Nanobody design against a bacterial RelE/StbE family addiction module toxin

Target: MKYNVELSDRFKREFKKLDKYTQKIIRSWIDKNLVGTENPRQYGKGLTANRSGQWRYRIGDYRLICQIEDSELIILALSVGHRR

Starting nanobody, numbered sequentially along its chain: QVQLVESGGGSVQAGGSLRLSCAASGKTDFIEYMGWFRQAPGKEREGVAALQLFGGRTYYADSVKGRFTVSLDNAKNTVYLQMNSLKPEDTALYYCAALESFYSDQLSPSAYDYWGQGTQVTVSA

Backbone model:
Amino acid sequence: MKYNVELSDRFKREFKKLDKYTQKIIRSWIDKNLVGTENPRQYGKGLTANRSGQWRYRIGDYRLICQIEDSELIILALSVGHRR
Amino acid sequence: QVQLVESGGGSVQAGGSLRLSCAASGKTDFIEYMGWFRQAPGKEREGVAALQLFGGRTYYADSVKGRFTVSLDNAKNTVYLQMNSLKPEDTALYYCAALESFYSDQLSPSAYDYWGQGTQVTVSA
């Protein structure tokens, strides 16, 4: 069973503020590691003992926060930003 | 929203070539894939070719591999479908489509968010 990645409005707003090179890196990482995955939790870590259902991935100097919706097989990208 | 306008359809004899164009306009910043689909009379709409806009990866239905090529002109927000060695079986209404999400099956019509009006391709024996 394969997951797909959808983008929230918040993610889109934050992503658009990043330079084009950074956007390409993040898109490539999502495409390689999340699109079509059968194990969306293979990488990254759950947030607050996974109580919110949110999952964090590290992409270079950036973090990607997602909501994993197992019943729909969707990884919803919630936000992206610089780690520091 | 996104608007998609196809052009380049027409009639050719078997063995001929056509080049389809699809111009995207509007809020295109989050289009991740653009694809070409076709529907022949009495058949379901099927994926033909698709292109990942940011990474350049291409995807083809087995029936068109080696004959069709999808490409992008970033400067014009335009995707092309070069169709060579055309066969009567390629006769169909060809649609351009755009997808704002990352999907594992880029040739599935149900995945796509925006659709053009279609351009007819007719290949005579």
């Amino acid at each position: 069973m394969k997951y797909n990645v959808e983008l929230s409005d918040r993610f889109k707003r934050e992503f658009k503020k990043l330079d084009k090179y950074t956007q390409k890196i993040i898109r490539s990482w999502i495409d390689k590691n999340l699109v079509g995955t059968e194990n969306p939790r293979q990488y990254g870590k759950g947030l607050t003992a996974n109580r919110s259902g949110q999952w964090r991935y590290r992409i270079g100097d950036y973090r990607l926060i997602c909501q994993i919706e197992d019943s729909e097989l969707i990884i919803l990208a919630l936000s992206v930003g610089h780690r520091r | 929203q996104v608007q998609l306008v196809e052009s380049g359809g027409g009639s050719v004899q078997a063995g001929g070539s056509l080049r389809l164009s699809c111009a995207a306009s509007g809020k295109t910043d989050f289009i991740e894939y653009m694809g070409w689909f076709r529907q022949a009379p009495g058949k379901e709409r099927e994926g033909v070719a698709a292109l990942q806009l940011f990474g350049g990866r291409t995807y083809y239905a087995d029936s068109v591999k080696g004959r069709f090529t999808v490409s992008l002109d970033n400067a014009k927000n335009t995707v092309y479908l070069q169709m060579n060695s055309l066969k009567p079986e390629d006769t169909a209404l060809y649609y351009c489509a755009a997808l704002e999400s990352f999907y594992s099956d880029q040739l599935s019509p149900s995945a796509y968010d925006y659709w053009g009006q279609g351009t007819q391709v007719t290949v005579s024996a």

All structures and binding effects here are computed rather than measured, and may be mistaken.

1. F30L+Y103V. In the starting nanobody, the first reference, F30 of CDR1 rests against target K12 and F15, and Y103 of CDR3 against target N4. The variant ranks worse and has no reliable pose. Trading both rings for smaller aliphatic groups may leave too little contact surface.

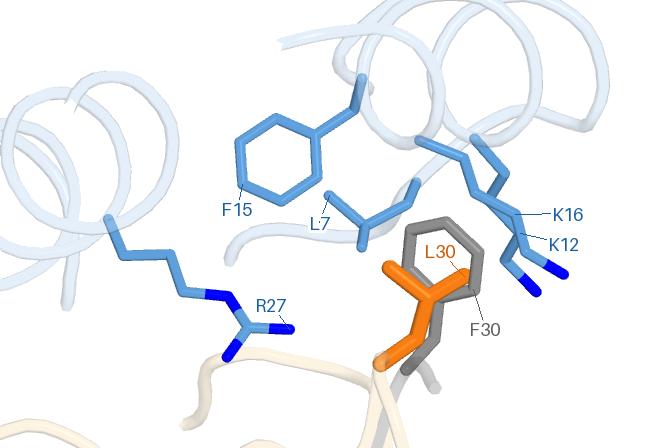
F30L near target K12, F15 and K16, with the old side chain gray, the new one orange and target residues blue. Throughout, dashed lines are the polar contacts of just the one model drawn; the text counts only contacts that most of the models share.

2. E32Y+F54W+F102D. E32 forms a salt bridge with target R27, which F54 in CDR2 also touches. F102 hydrogen-bonds backbone to backbone with target V5 and nestles among target V5, L7, R27, I30 and V35. This combination ranks far lower, with no dependable placement. Burying a carboxylate in that largely hydrophobic pocket is a likely cost, though the mutations cannot be separated here.

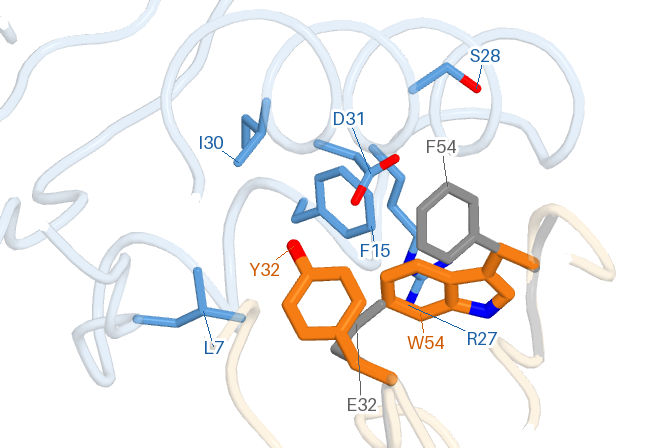
F54W and E32Y laid onto the reference pose, near target R27, S28 and D31.

3. F102Q+Y103F+S104R. These CDR3 residues follow a target strand: F102 fills the pocket, Y103 touches target N4, and S104 makes a backbone hydrogen bond with N4. The set is computed to be highly unfavorable, and its pose is uncertain. Polar glutamine is probably a poor match for the pocket, and the other mutations may add to the loss.

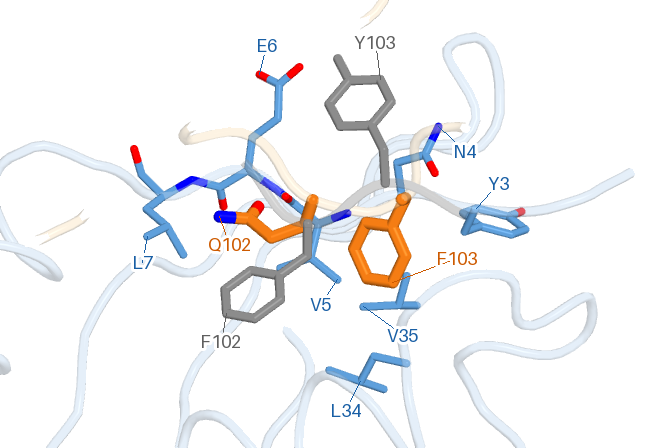
F102Q and Y103F laid onto the reference pose, along target N4, V5, E6 and L7.

4. F54W. The binder's F54 lies against target R27. With tryptophan there, the design ranks far higher and becomes the reference. W54 keeps R27 and also reaches target S28 and D31, although binder Q52 loses its hydrogen bond to D31. The larger ring probably covers more of the helix face. This points to the other mutations as the trouble in variant 2.

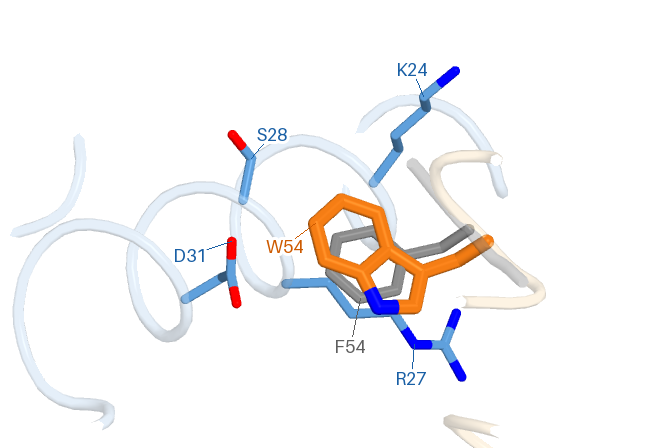
F54W beside target K24, R27, S28 and D31.

5. D29N+F30N+Y103W. D29 has a salt bridge to target K16 and a backbone hydrogen bond with target R27. F30 contacts target K12 and F15, while Y103 touches target N4 and now hydrogen-bonds to target E6. The result ranks far worse, and no binding mode emerges clearly. Losing a charge, a hydrophobic ring and a hydroxyl could each matter.

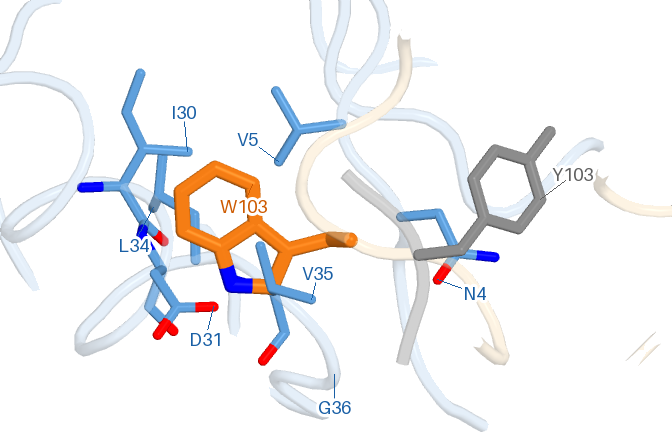
Y103W laid onto the reference pose, near target N4, V5 and V35.

6. D29Y. This mutation replaces only the CDR1 aspartate that pairs with target K16. It ranks far lower, leaving the complex poorly defined. A bulky, neutral ring cannot form the salt bridge, which suggests that charge or fit matters here.

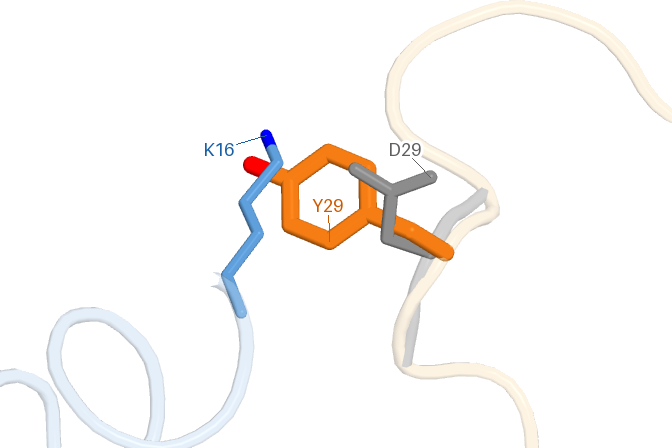
D29Y laid onto the reference pose, beside target K16.

7. E32F+Y33D+F102V+Y103Q. E32 pairs with target R27, Y33 grazes target D31, F102 occupies the pocket, and Y103 contacts target N4 and E6. Together the mutations are computed to be very unfavorable, without a trustworthy pose. Valine may underfill the pocket, and the new aspartate could repel target D31.

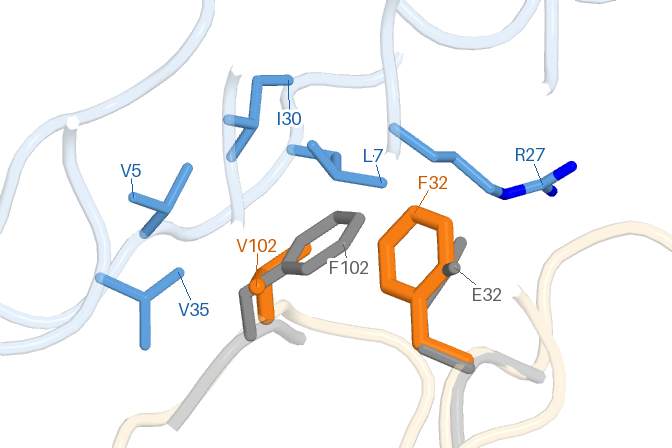
F102V and E32F laid onto the reference pose, near target L7, R27, I30 and V35.

8. D29E+E32S+Q106R. D29 and E32 form salt bridges with target K16 and R27 respectively, while Q106 in CDR3 has no lasting target contact. The variant ranks far worse. E29 retains the aspartate's interactions, but S32 only brushes R27. R106 gains a salt bridge to target D31, binder Y33 and Q52 hydrogen-bond to D31, and W54 hydrogen-bonds to target S28. Losing the R27 salt bridge may hurt, but the contacts do not explain so large a drop.

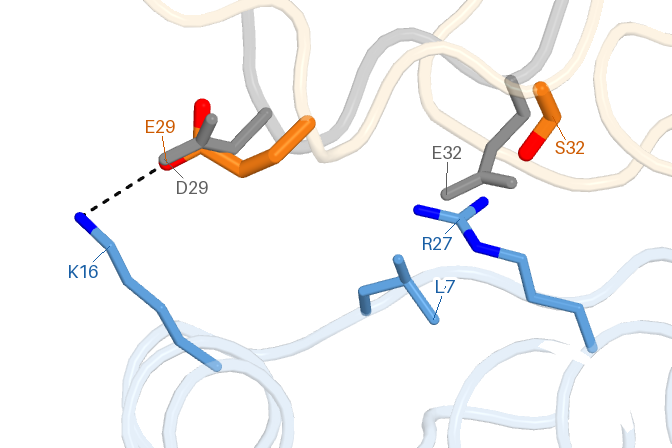
D29E and E32S with target L7, K16 and R27.

9. F102Y. A hydroxyl is added to the ring seated among target V5, L7, R27, I30 and V35. That is enough to rank far lower, and the model cannot place the nanobody reliably. The pocket probably lacks the room or a hydrogen-bonding partner for the added group.

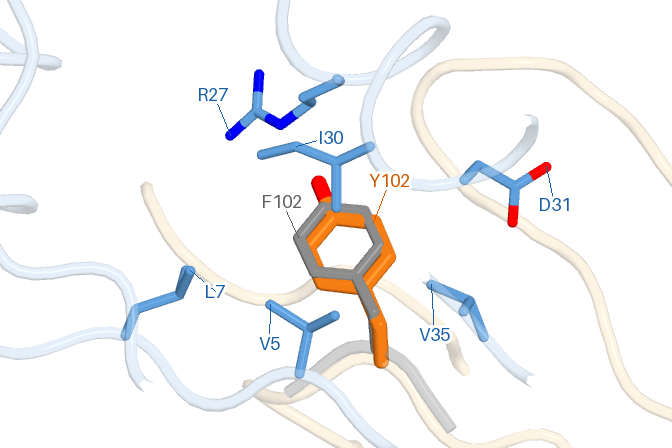
F102Y laid onto the reference pose, among target V5, L7, I30 and V35.

10. F30L. The ring against target K12 and F15 is now replaced on its own. The mutation is computed to be strongly unfavorable, and the pose is unresolved. With the rest of CDR1 unchanged, leucine apparently cannot stand in for the ring.

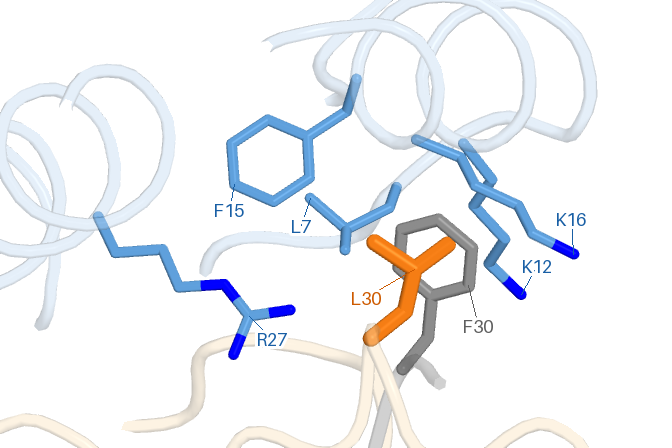
F30L near target L7, K12, F15 and K16.

11. D29E+F30L+E32S+L53T. D29 pairs with target K16, F30 touches target K12 and F15, and E32 pairs with target R27; L53 in CDR2 has no persistent contact. This variant ranks far better and is the new reference. E29 lies against K16 without a salt bridge, and L30 contacts K12 and K16. Both make backbone hydrogen bonds with R27, to which S32 also hydrogen-bonds. T53 stays off the target, while binder S101 gains a hydrogen bond to target E6 and Y103 leans on E6. Since the CDR1 mutations all appeared in lower-ranked variants, the loop may reseat favorably only when they come together, though T53 could contribute.

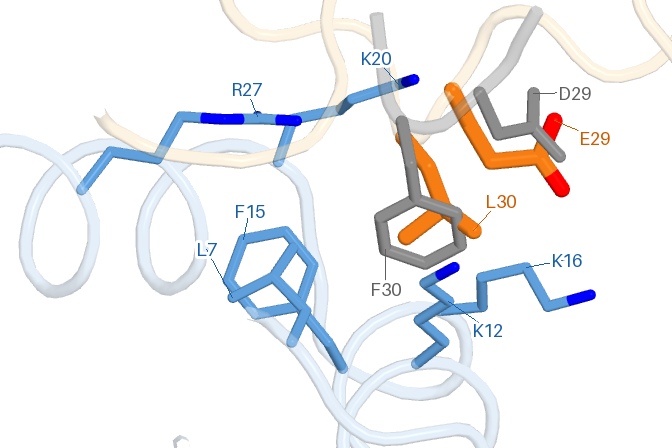
F30L and D29E near target K12, F15, K16 and R27.

12. I31Q+F102M. Binder I31 just reaches target R27, and F102 fills the pocket. The pair ranks lower. Q31 remains marginal. M102 keeps the backbone bond to target V5 and contacts target R27, I30, D31 and V35, but loses the packing against V5 and L7. Binder S101 also loses its hydrogen bond to target E6. Flexible methionine seems to fill the strand side of the pocket less well than a ring.

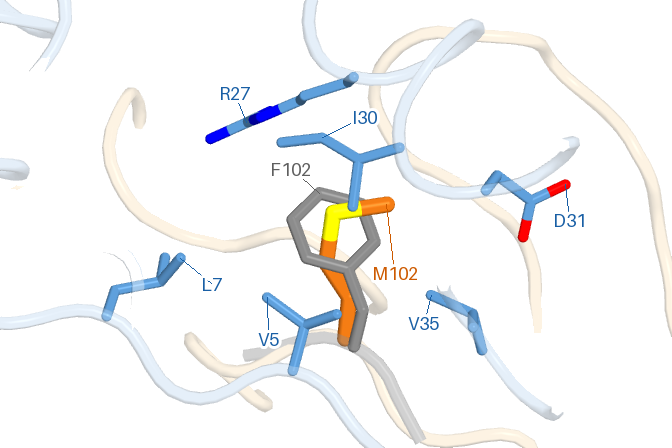
F102M among target V5, L7, I30, D31 and V35.

13. M34L+G55N+Q106R. None of these binder residues, in CDR1, CDR2 and CDR3 respectively, touches the target consistently. The variant ranks higher and is carried forward. R106 forms a salt bridge with target D31, and W54 adds contact with target K24 and a hydrogen bond to target S28. L34 and N55 remain out of contact. The charge pair may help, but it also formed in variant 8, so it does not ensure a gain.

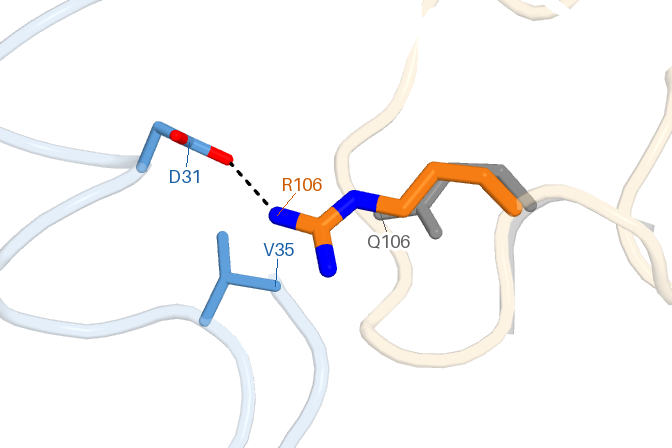
Q106R near target D31 and V35.

14. S32P+S101Y+F102I. S32 hydrogen-bonds to target R27, S101 does the same with target E6, and F102 sits in the pocket. The design ranks far worse, with no settled pose. Both small hydroxyl side chains are lost, and branched isoleucine may fit poorly where a flat ring lay.

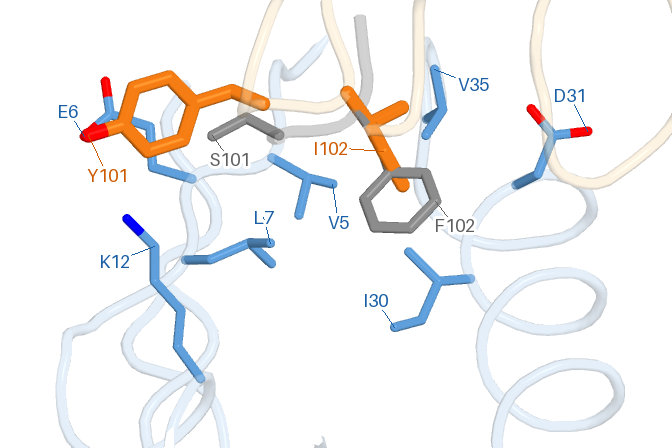
F102I and S101Y near target V5, E6, L7 and I30.

15. W54D+S101R+Y103T. W54 spans target K24, R27 and D31 and hydrogen-bonds to target S28. S101 and Y103 hydrogen-bond to target E6, with Y103 also against target N4. These mutations are computed to be highly unfavorable, and the docking is uncertain. Aspartate gives up the broad ring and may repel D31, while the CDR3 changes could disturb the bonds to E6.

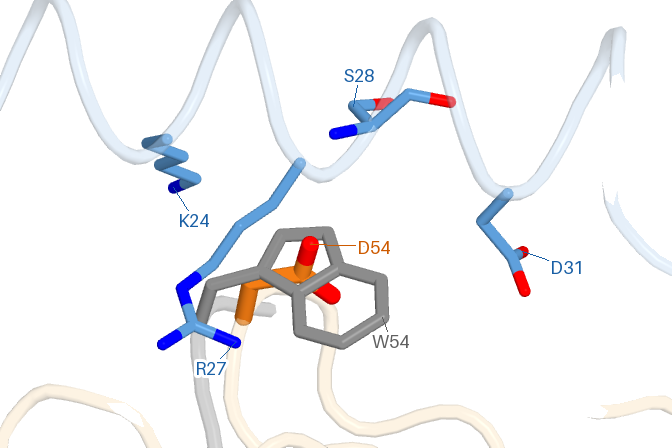
W54D beside target K24, R27, S28 and D31.

16. R57K+A111I. R57 in CDR2 paired with target D31 in the starting design, but in the reference neither it nor A111 in CDR3 holds a target contact. The variant ranks better and takes over as the reference. K57 and I111 make no stable contact either, so the interface does not explain the gain; an effect on loop shape is possible.

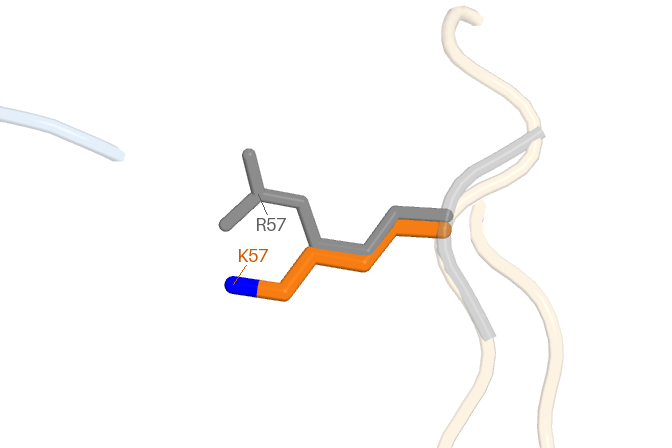
R57K, with no target residue close enough to be drawn.

17. S101T+S104P. S101 hydrogen-bonds to target E6, and S104 makes a backbone hydrogen bond with target N4. The pair ranks far lower and yields no credible pose. Proline lacks an amide hydrogen and constrains the backbone, which could break the pairing with the strand; threonine's extra methyl may also crowd the site.

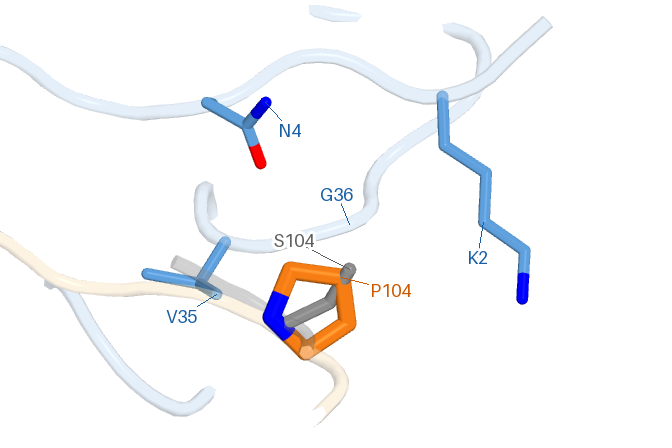
S104P near target K2, N4, V35 and G36.

18. L30Q+S101T+F102A+Y103R. L30 lies against target K12 and K16, S101 and Y103 engage target E6, and F102 fills the pocket. This set ranks far worse, its placement unresolved. Alanine would leave the pocket mostly empty, a plausible cause among several.

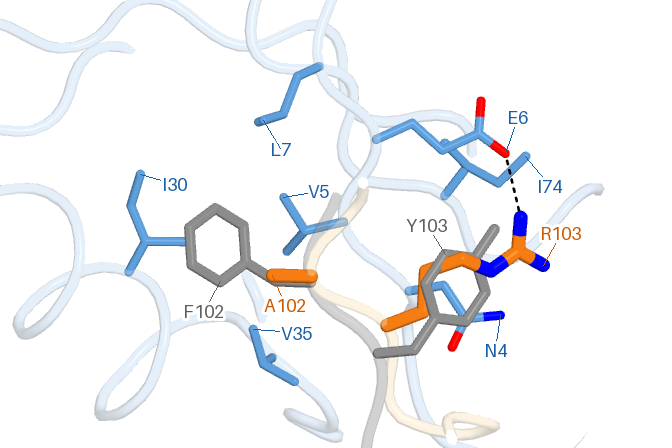
F102A and Y103R near target N4, V5, E6, L7 and I30.

The best design overall is variant 16, which carries the mutations of variants 4, 11 and 13 as well. It ranks far higher than the start and has a confidently predicted interface.

Final sequence: QVQLVESGGGSVQAGGSLRLSCAASGKTELISYLGWFRQAPGKEREGVAALQTWNGKTYYADSVKGRFTVSLDNAKNTVYLQMNSLKPEDTALYYCAALESFYSDRLSPSIYDYWGQGTQVTVSA

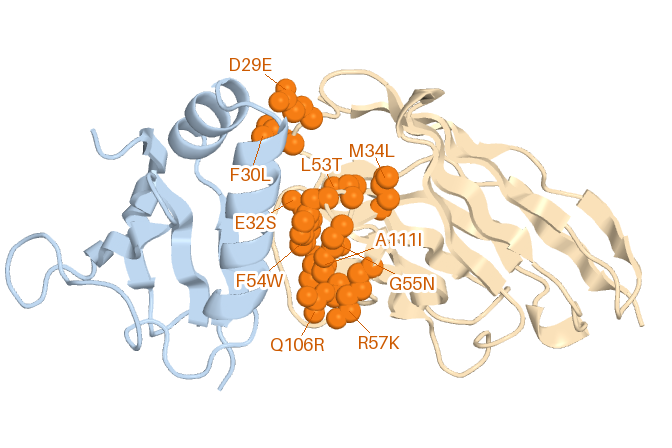
The final complex, with the target pale blue, the binder pale orange and side chains that differ from the start as orange spheres.

The predictions favor a CDR3 that pairs with the target strand at N4 and V5 and places F102 in the pocket of target V5, L7, R27, I30 and V35. Every variant that replaces F102 ranks lower, including tyrosine alone. Around it, they favor keeping the hydroxyls of S101 and Y103 on target E6, the backbone bond from S104 to target N4, and E100 paired with target K12.

On the target helix from K24 to D31, the predictions favor a large aromatic residue at binder position 54, and tryptophan there is the only gain traced to a single mutation. Binder R106 offers a complementary charge to target D31, though its own contribution is unproven.

CDR1 is best treated as a unit. In the final model, binder E29, L30 and I31 make backbone hydrogen bonds with target R27, and S32 hydrogen-bonds to it too. L30 covers target K12 and K16, while E29 now hydrogen-bonds to target Q23. Binder K27 sits near target K16, a possible repulsion that remains untested. The predictions argue against polar or smaller residues at binder position 102, tyrosine at 29, leucine at 30 without its accompanying mutations and, less certainly, proline at 104.